# Fitting a nanobody to a Streptomyces UbiC-associated domain

Our target was a UbiC transcription regulator-associated domain-containing protein from Streptomyces: MLEVAEVLPPADVAEALNLPEGGSAVLRHQLLLMDDEPAELVKSYHPLEIARGTAITERRRITGGTPALLADLGHPPRLSVDRVSARVPTQEQYKALRLPSDLPVLRTLRVVYSDDERPIEATVMVKAGHLYELQYEFTPD

Our starting binder was this nanobody: QVQLVESGGGLVQAGGSLRLSCAASGFTFSSHVMAWYRQAPGKEREWVAAIDSYEINTKYADSVKGRFTISRDNAKNTVYLQMNSLKPEDTAVYYCYVYVREEYWGQGTQVTVSA

Predicted structure:
């Protein structure tokens, strides 16, 4: 299920994207399933000036993936930063993820930057905190 | 052609209320964020409030939060600004705003708040 709309993003997303006060973004909103059960709620936000008039605004899968599209539009992805937190679920998250009433969610805010540290995409990923963990791996040099 | 027409401005005493309306045409109203801006004499135009249609999210400038309420009626292609507890500092021309492929502004409606 995919929904696409122009929205007023949450404060942390608006700040992460350096949106002007009262600025809007294009939201791509998906509920991902695993074995036909809700697994992850994904909200991807693009600044309006990047998204308007492009495939980002279309209610369909982006062929070749969003990173390639952004690069073709003159916004090559250079760096991605994840901010992970535990949160009390919102009402919508409880319903969409079919959560038990007393469980937290794992919330990841991923911000993608292009040249000159310019933010081009913010994605909020929400998962049931009792079903998922984050695995982090790196090679020390 | 995108058109935005504001109405409902006027003279009101401090502490009073006004309701502004903005009738919109020439675009798919129900799929766009609508906003109000204001410009006092000698000052820069400043953002006041905005509303989307996805989950009816609203945002307000700190100077008006708690006193102003933005709303929309998608059946009437109209956005509203309910202004309560008005102060002389709220005196300005109020503009309706939308971004479609470029910025569009209404002609504005004057709000004057007397002491």
């Amino acid at each position: 299920m995919l929904e696409v709309a122009e929205v007023l993003p949450p404060a942390d997303v608006a700040e992460a994207l350096n949106l002007p006060e009262g600025g809007s973004a294009v939201l791509r909103h998906q509920l991902l399933l695993m074995d036909d059960e809700p697994a992850e709620l994904v909200k991807s936000y693009h600044p309006l000036e990047i998204a308007r008039g492009t495939a980002i605004t279309e209610r369909r899968r982006i062929t070749g993936g969003t990173p390639a599209l952004l690069a073709d539009l003159g916004h090559p992805p250079r760096l991605s930063v994840d901010r992970v937190s535990a949160r009390v679920p919102t009402q919508e998250q409880y319903k969409a993820l079919r959560l038990p009433s007393d469980l937290p969610v794992l919330r990841t805010l991923r911000v993608v930057y292009s040249d000159d540290e310019r933010p081009i995409e913010a994605t909020v990923m929400v998962k049931a905190g009792h079903l998922y963990e984050l695995q982090y791996e790196f090679t020390p040099d | 052609q995108v058109q935005l027409v504001e109405s409902g401005g006027g003279l009101v005493q401090a502490g009073g209320s006004l309701r502004l309306s903005c009738a919109a045409s020439g675009f798919t109203f129900s799929s766009h964020v609508m906003a109000w801006y204001r410009q006092a004499p000698g000052k820069e135009r400043e953002w006041v409030a905005a509303i989307d249609s996805y989950e009816i999210n609203t945002k307000y400038a700190d100077s008006v939060k708690g006193r102003f309420t933005i709303s929309r009626d998608n059946a009437k292609n109209t956005v509203y600004l309910q202004m309560n507890s008005l102060k002389p500092e709220d005196t300005a021309v109020y503009y309706c705003y939308v971004y479609v492929r470029e910025e569009y502004w209404g002609q504005g409606t004057q709000v004057t708040v007397s002491a």

The site centred on a target strand running from E3 to V7, with L8 just beyond it. Nearby strands supplied L27, H29, K43 and Y45, and the nanobody's CDR1 and CDR2 loops covered this region. Its framework met target E21 and G22, while CDR3 reached target L48 and R52.

A script chose the mutations, each time building on the best design so far, which I'll call the baseline. Every structure and change in binding was computed, not measured.

## The target strand and its flanks

Let's begin with V33Q, N57R and Y99A. Binder V33 had nestled against target E6, V7, L8 and S24, N57 had grazed target L8, and Y99 had rested on target L48 and R52. This variant was predicted to bind far less avidly than the baseline. It could not be placed reliably, so we had no new contacts to read. A polar glutamine may have suited valine's snug position poorly, but any of the three could have been responsible.

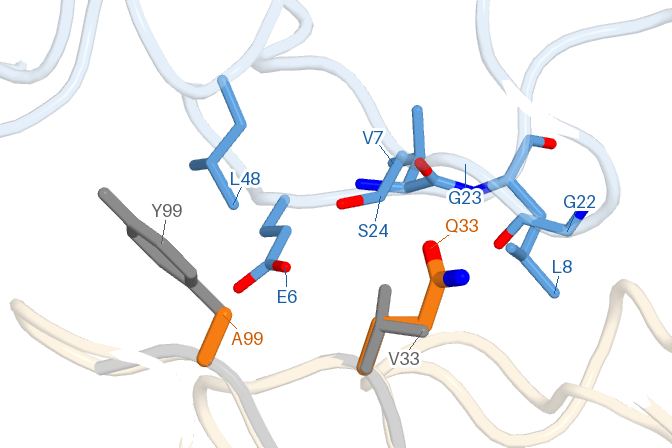
V33Q and Y99A are overlaid on the earlier pose near target E6, V7, L8, S24 and L48, with old side chains gray, new ones orange and target residues blue. In every panel, a dashed line is a polar contact in that particular model; only those that persist from model to model count as bonds in the text.

Next came S31K, E55D and N57S. Binder S31 and N57 had only brushed target E6 and L8, respectively, while E55 sat near another negative charge, target E92. After these mutations, the binder was expected to bind much more loosely. No dependable pose emerged. Aspartate kept the negative charge, but the old contacts did not explain so large a drop.

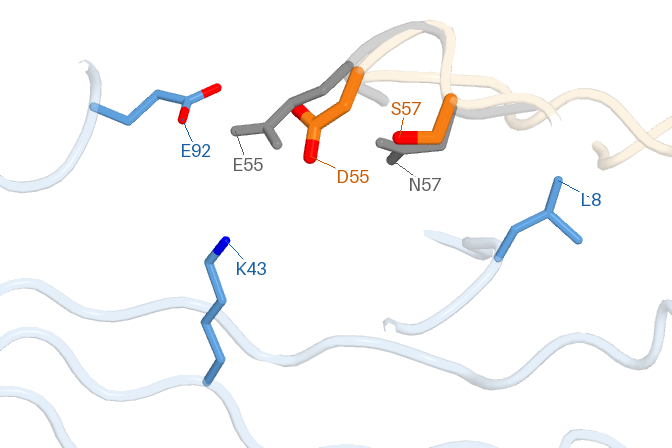
E55D and N57S are overlaid on the earlier pose beside target L8, K43 and E92.

What about Y54K with E55K? Binder Y54 had lain against target E3, A5, V7 and L27, hydrogen bonding to target E3 and H29, and E55 was the acid near target E92. Checked in silico, the pair looked like a major downgrade, with no convincing placement. Lysines near acids might seem attractive, but they probably could not replace a ring that both covered nonpolar surface and offered a hydroxyl.

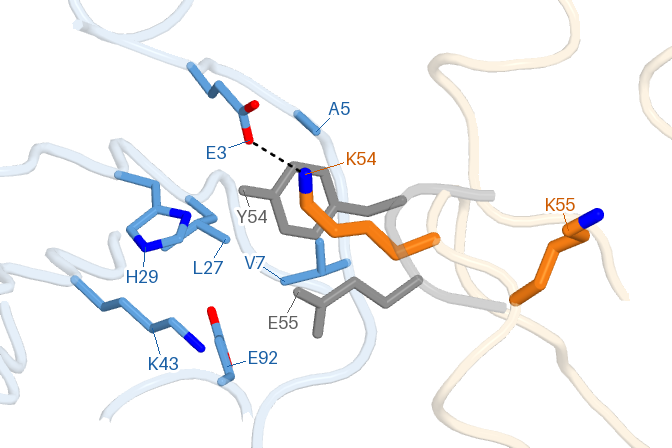
Y54K and E55K appear among target E3, A5, V7, L27, H29 and E92.

Another variant combined V33L, Y54S and T58S. Binder V33 and Y54 had both pressed on the target strand, while T58 scarcely reached target L8. For predicted binding, the combination was very harmful, and the pose became uncertain. Leucine may have crowded its spot, or serine may have left the ring's footprint bare.

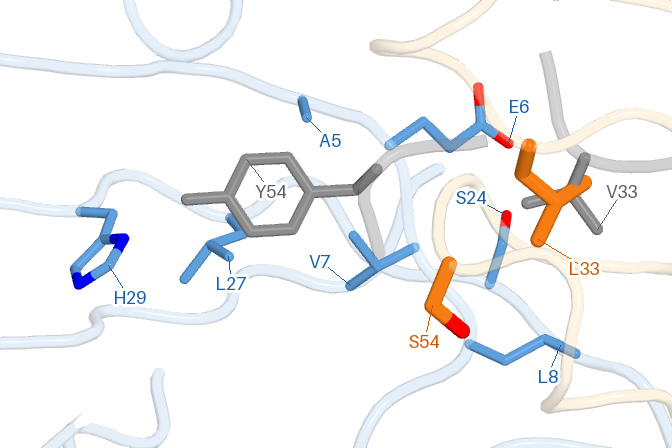
V33L and Y54S are shown with target A5 through L8, S24, L27 and H29.

## Around target E6, L8 and R52

Now consider S31T, I56G and Y99S. Binder S31 had skimmed target E6, I56 had no lasting contact, and Y99 had leaned on target L48 and R52. The variant was predicted to bind far more avidly, and all three mutations passed into the new baseline.

Binder S99 still met target L48 and now hydrogen bonded to target R52. T31 settled against target A5 and made a backbone-to-backbone hydrogen bond with target E6. The backbone of binder V33 also bonded to target E6, and N57 rested on target L8 and bonded to its backbone. Binder Y54 lost its hydrogen bond to target E3, while E55 no longer sat close to target E92. Perhaps a smaller residue at 99 let CDR1 seat closer to the strand, although no single mutation could claim the credit.

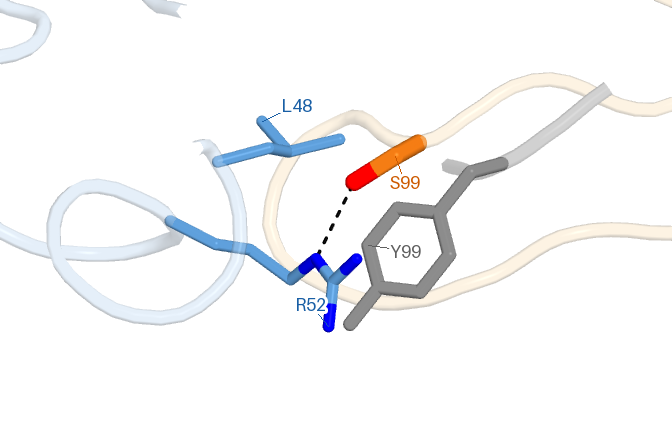
Y99S is shown beside target L48 and R52.

From there we had T58I and E102R. Binder T58 had made only glancing contact with target L8, as had E102 with target R52. After the pair, modelled binding was much looser. Both new side chains stayed peripheral, but binder T31 lost its contact with target A5, and E55 again approached target E92. An arginine near target R52 may have introduced repulsion.

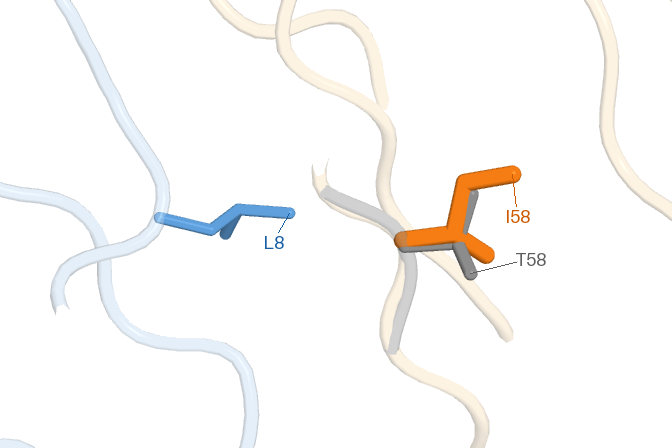
T58I is shown next to target L8.

The following variant joined S53N to the same T58I and E102R, at their fringe positions. Binder S53 had no persistent partner on the target. In silico, this looked like a steep downgrade. N53 found no partner either, and the same changes at target A5 and E92 recurred, suggesting that the shared pair was the trouble.

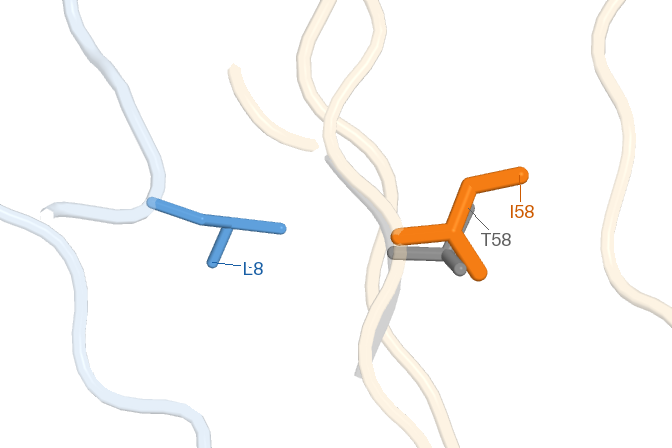
T58I in this variant is drawn with target L8.

Then came H32Y and S99Y. Binder H32 had lightly touched target E6, and S99 had contacted target L48 while bonding to target R52. For computed binding, these mutations were strongly harmful. Y32 remained marginal, and Y99 kept target L48 but lost the hydrogen bond. Binder T31 gave up its hold on target A5 and E6, and N57 stopped resting on target L8. That fitted the idea that bulk at 99 disturbed seating along the strand.

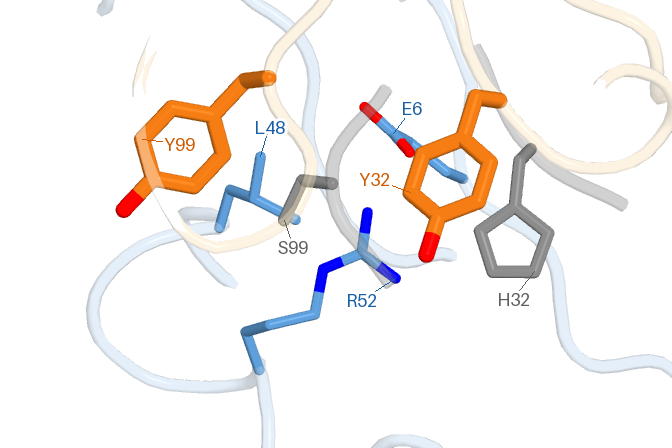
S99Y and H32Y appear with target E6, L48 and R52.

S99Y was also paired with V100I. Beside the serine that engaged target L48 and R52, binder V100 had just brushed target R52 and G53. This variant was expected to bind less avidly than the baseline. Y99 met target L48, the I100 backbone bonded to target R52, and Y54 regained its bond to target E3. However, binder T31 lost target A5, and both T31 and V33 lost their backbone bonds to target E6. Again, tyrosine at 99 accompanied a less engaged CDR1.

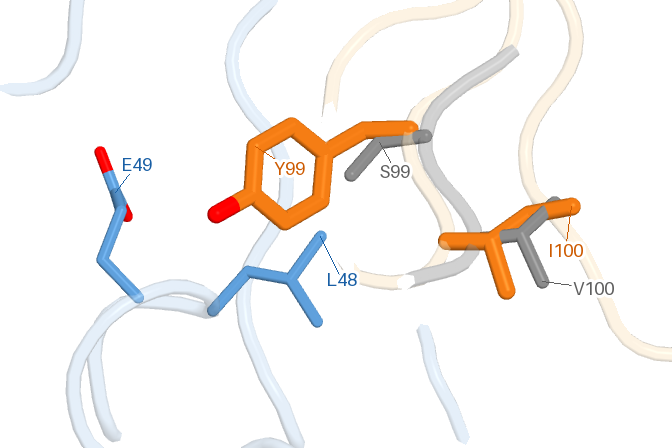
S99Y and V100I are shown near target L48 and E49, with the old binder overlaid on the new pose.

Next were E55G, S99Y and R101T. In this baseline, binder E55 lay against target V7 and formed a salt bridge with target K43. S99 held target L48 and R52, and R101 grazed target R52 and G53. After these changes, the binder was predicted to bind far more loosely. No trustworthy pose remained; losing the salt bridge may have compounded the cost of tyrosine.

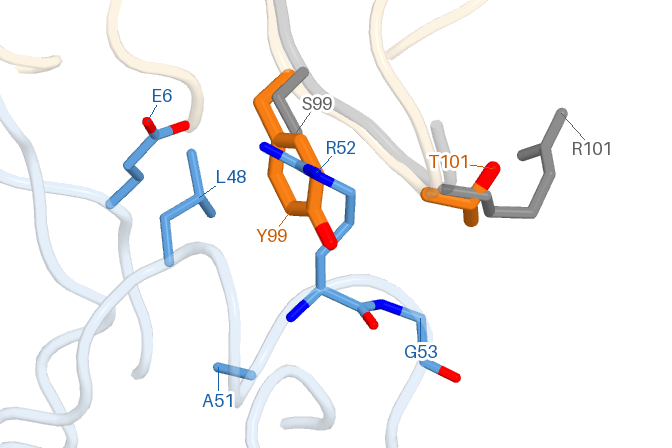
S99Y and R101T are overlaid on the earlier pose near target L48, A51, R52 and G53.

Take A50Y with S99N. The small methyl group of binder A50 had sat against target L8, and S99 had bonded to target R52. Checked computationally, this looked like a large downgrade, without a credible placement. My guess is that tyrosine lacked room beside target L8, though asparagine could also have contributed.

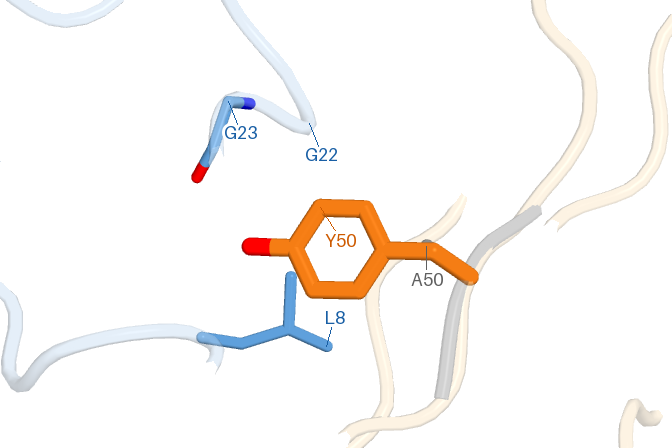
A50Y is overlaid on the earlier pose beside target L8, G22 and G23.

Another variant carried T31Y, S99D and V100Y. Binder T31 had engaged target A5 and E6, S99 had engaged target L48 and R52, and V100 had skirted target R52 and G53. For predicted binding, the set was harmful. D99 kept target L48 and formed a salt bridge with target R52, and binder H32 gained a hydrogen bond to target E6. Y31 preserved the backbone bond but lost target A5, while Y100 made no stable contact. The new charge pair apparently did not cover the costs.

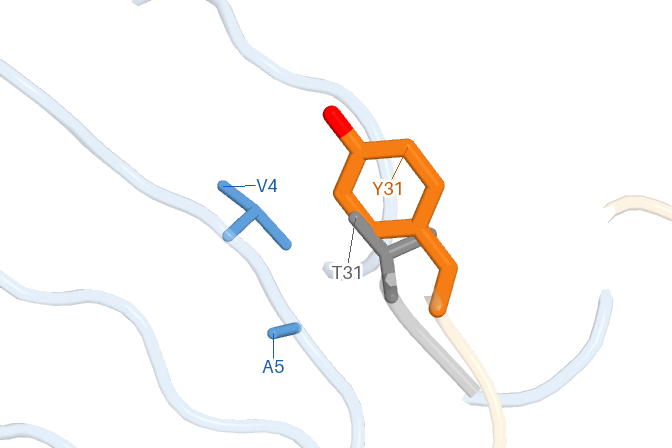
T31Y is drawn beside target V4 and A5.

## CDR2 and the surface around target V7

Let's turn to D52S and E102W. Binder D52 had fitted against target V7 and L8 and hydrogen bonded to the latter's backbone, while E102 hardly reached target R52. The variant was predicted to bind much less avidly than the baseline, and its pose was unresolved. Serine may have been too short to keep that bond, although the bulky tryptophan was a suspect too.

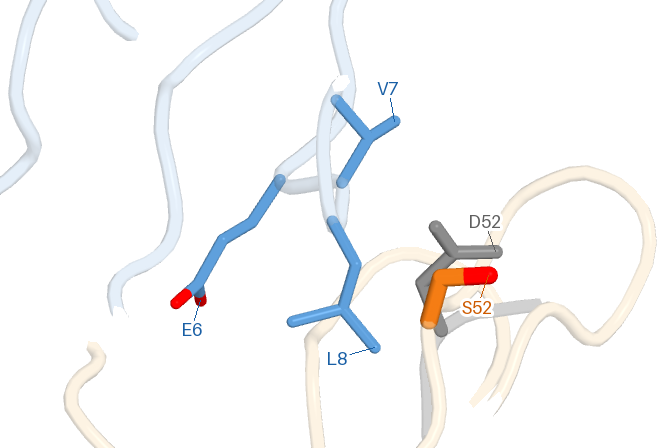
D52S is overlaid on the earlier pose with target E6, V7 and L8.

Now for E55F and N57F. Binder E55 had touched target V7 and paired with target K43, and N57 had contacted target L8 and bonded to its backbone. After these mutations, the binder was expected to bind tighter, and both entered the baseline. F55 lay against target V7, L27 and Y45, F57 covered target L8, and Y54 recovered its bond to target E3. Burying this nonpolar surface plausibly repaid the loss of the salt bridge and hydrogen bond.

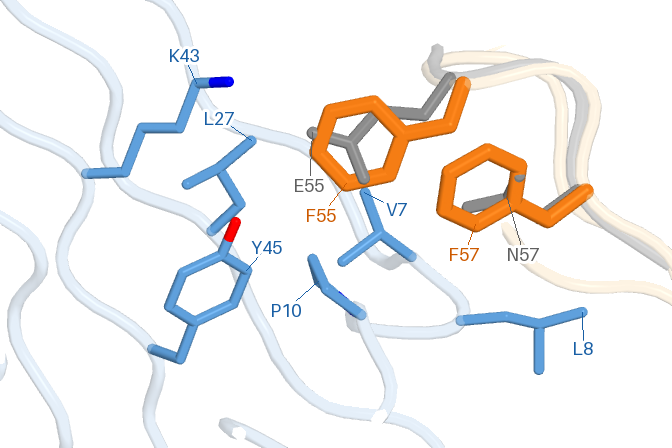
E55F and N57F are shown among target V7, L8, P10, L27, K43 and Y45.

On that baseline came F55I and S99D. Binder F55 had covered target V7, L27 and Y45, while S99 met target L48 and R52. In silico, the pair looked like a severe downgrade, and no reliable pose was found. Aspartate at 99 had allowed a pose earlier, so I suspect the branched isoleucine could not match the ring's reach. Still, both variants containing D99 lost ground.

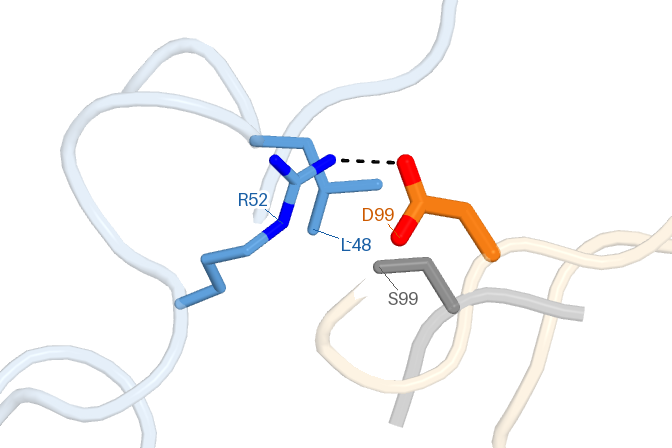
S99D appears beside target L48 and R52.

Consider also F55Y and F57G. Binder F55 had occupied the patch of target V7, L27 and Y45, and F57 had rested on target L8. For modelled binding, this change was harmful. Y55 kept target V7 and hydrogen bonded to target K43 and Y45, but no longer lay against target L27. G57 scarcely met target L8. The added polar bonds seemingly did not make up for the lost nonpolar contact.

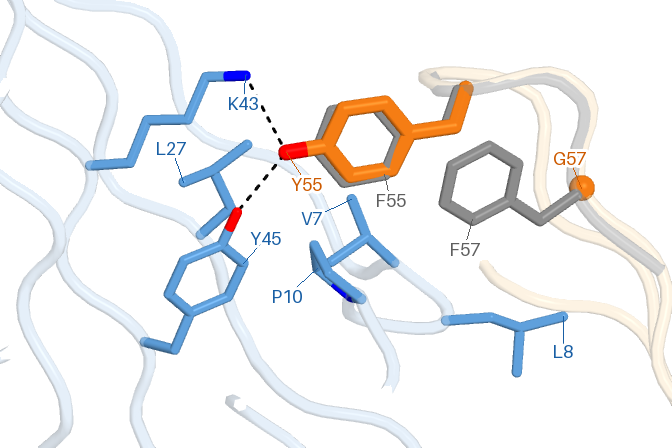
F55Y and F57G are drawn with target V7, L8, P10, L27, K43 and Y45.

## The whole interface

The best design carried S31T, E55F, I56G, N57F and Y99S, and was predicted to bind far better than the start, in a confidently modelled pose.

Here is its sequence: QVQLVESGGGLVQAGGSLRLSCAASGFTFSTHVMAWYRQAPGKEREWVAAIDSYFGFTKYADSVKGRFTISRDNAKNTVYLQMNSLKPEDTAVYYCYVSVREEYWGQGTQVTVSA

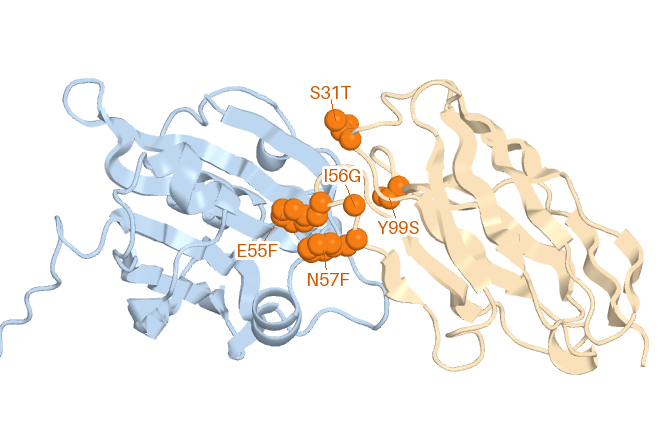
The whole final complex shows the target in pale blue and the binder in pale orange, with side chains that differ from the start as orange spheres.

So what did this target want? With the caution that mutations always came in groups, the predictions favored close seating along its strand. That meant threonine at binder position 31 and valine at 33, with backbones bonded to target E6, and a small, polar serine at 99 facing target L48 and R52. In CDR2, they favored alanine at 50, aspartate at 52 to bond with the backbone of target L8, tyrosine at 54 to reach target E3 and H29, and phenylalanines at 55 and 57 over target V7, L8, L27 and Y45. Framework W47, never varied, rested on target E21 and G22.

The predictions disfavored combinations that enlarged binder positions 33 or 50, shortened 52, stripped the rings from 54, 55 or 57, or paired isoleucine at 58 with arginine at 102. They also ran against every variant that replaced serine at 99, even one that gained a salt bridge.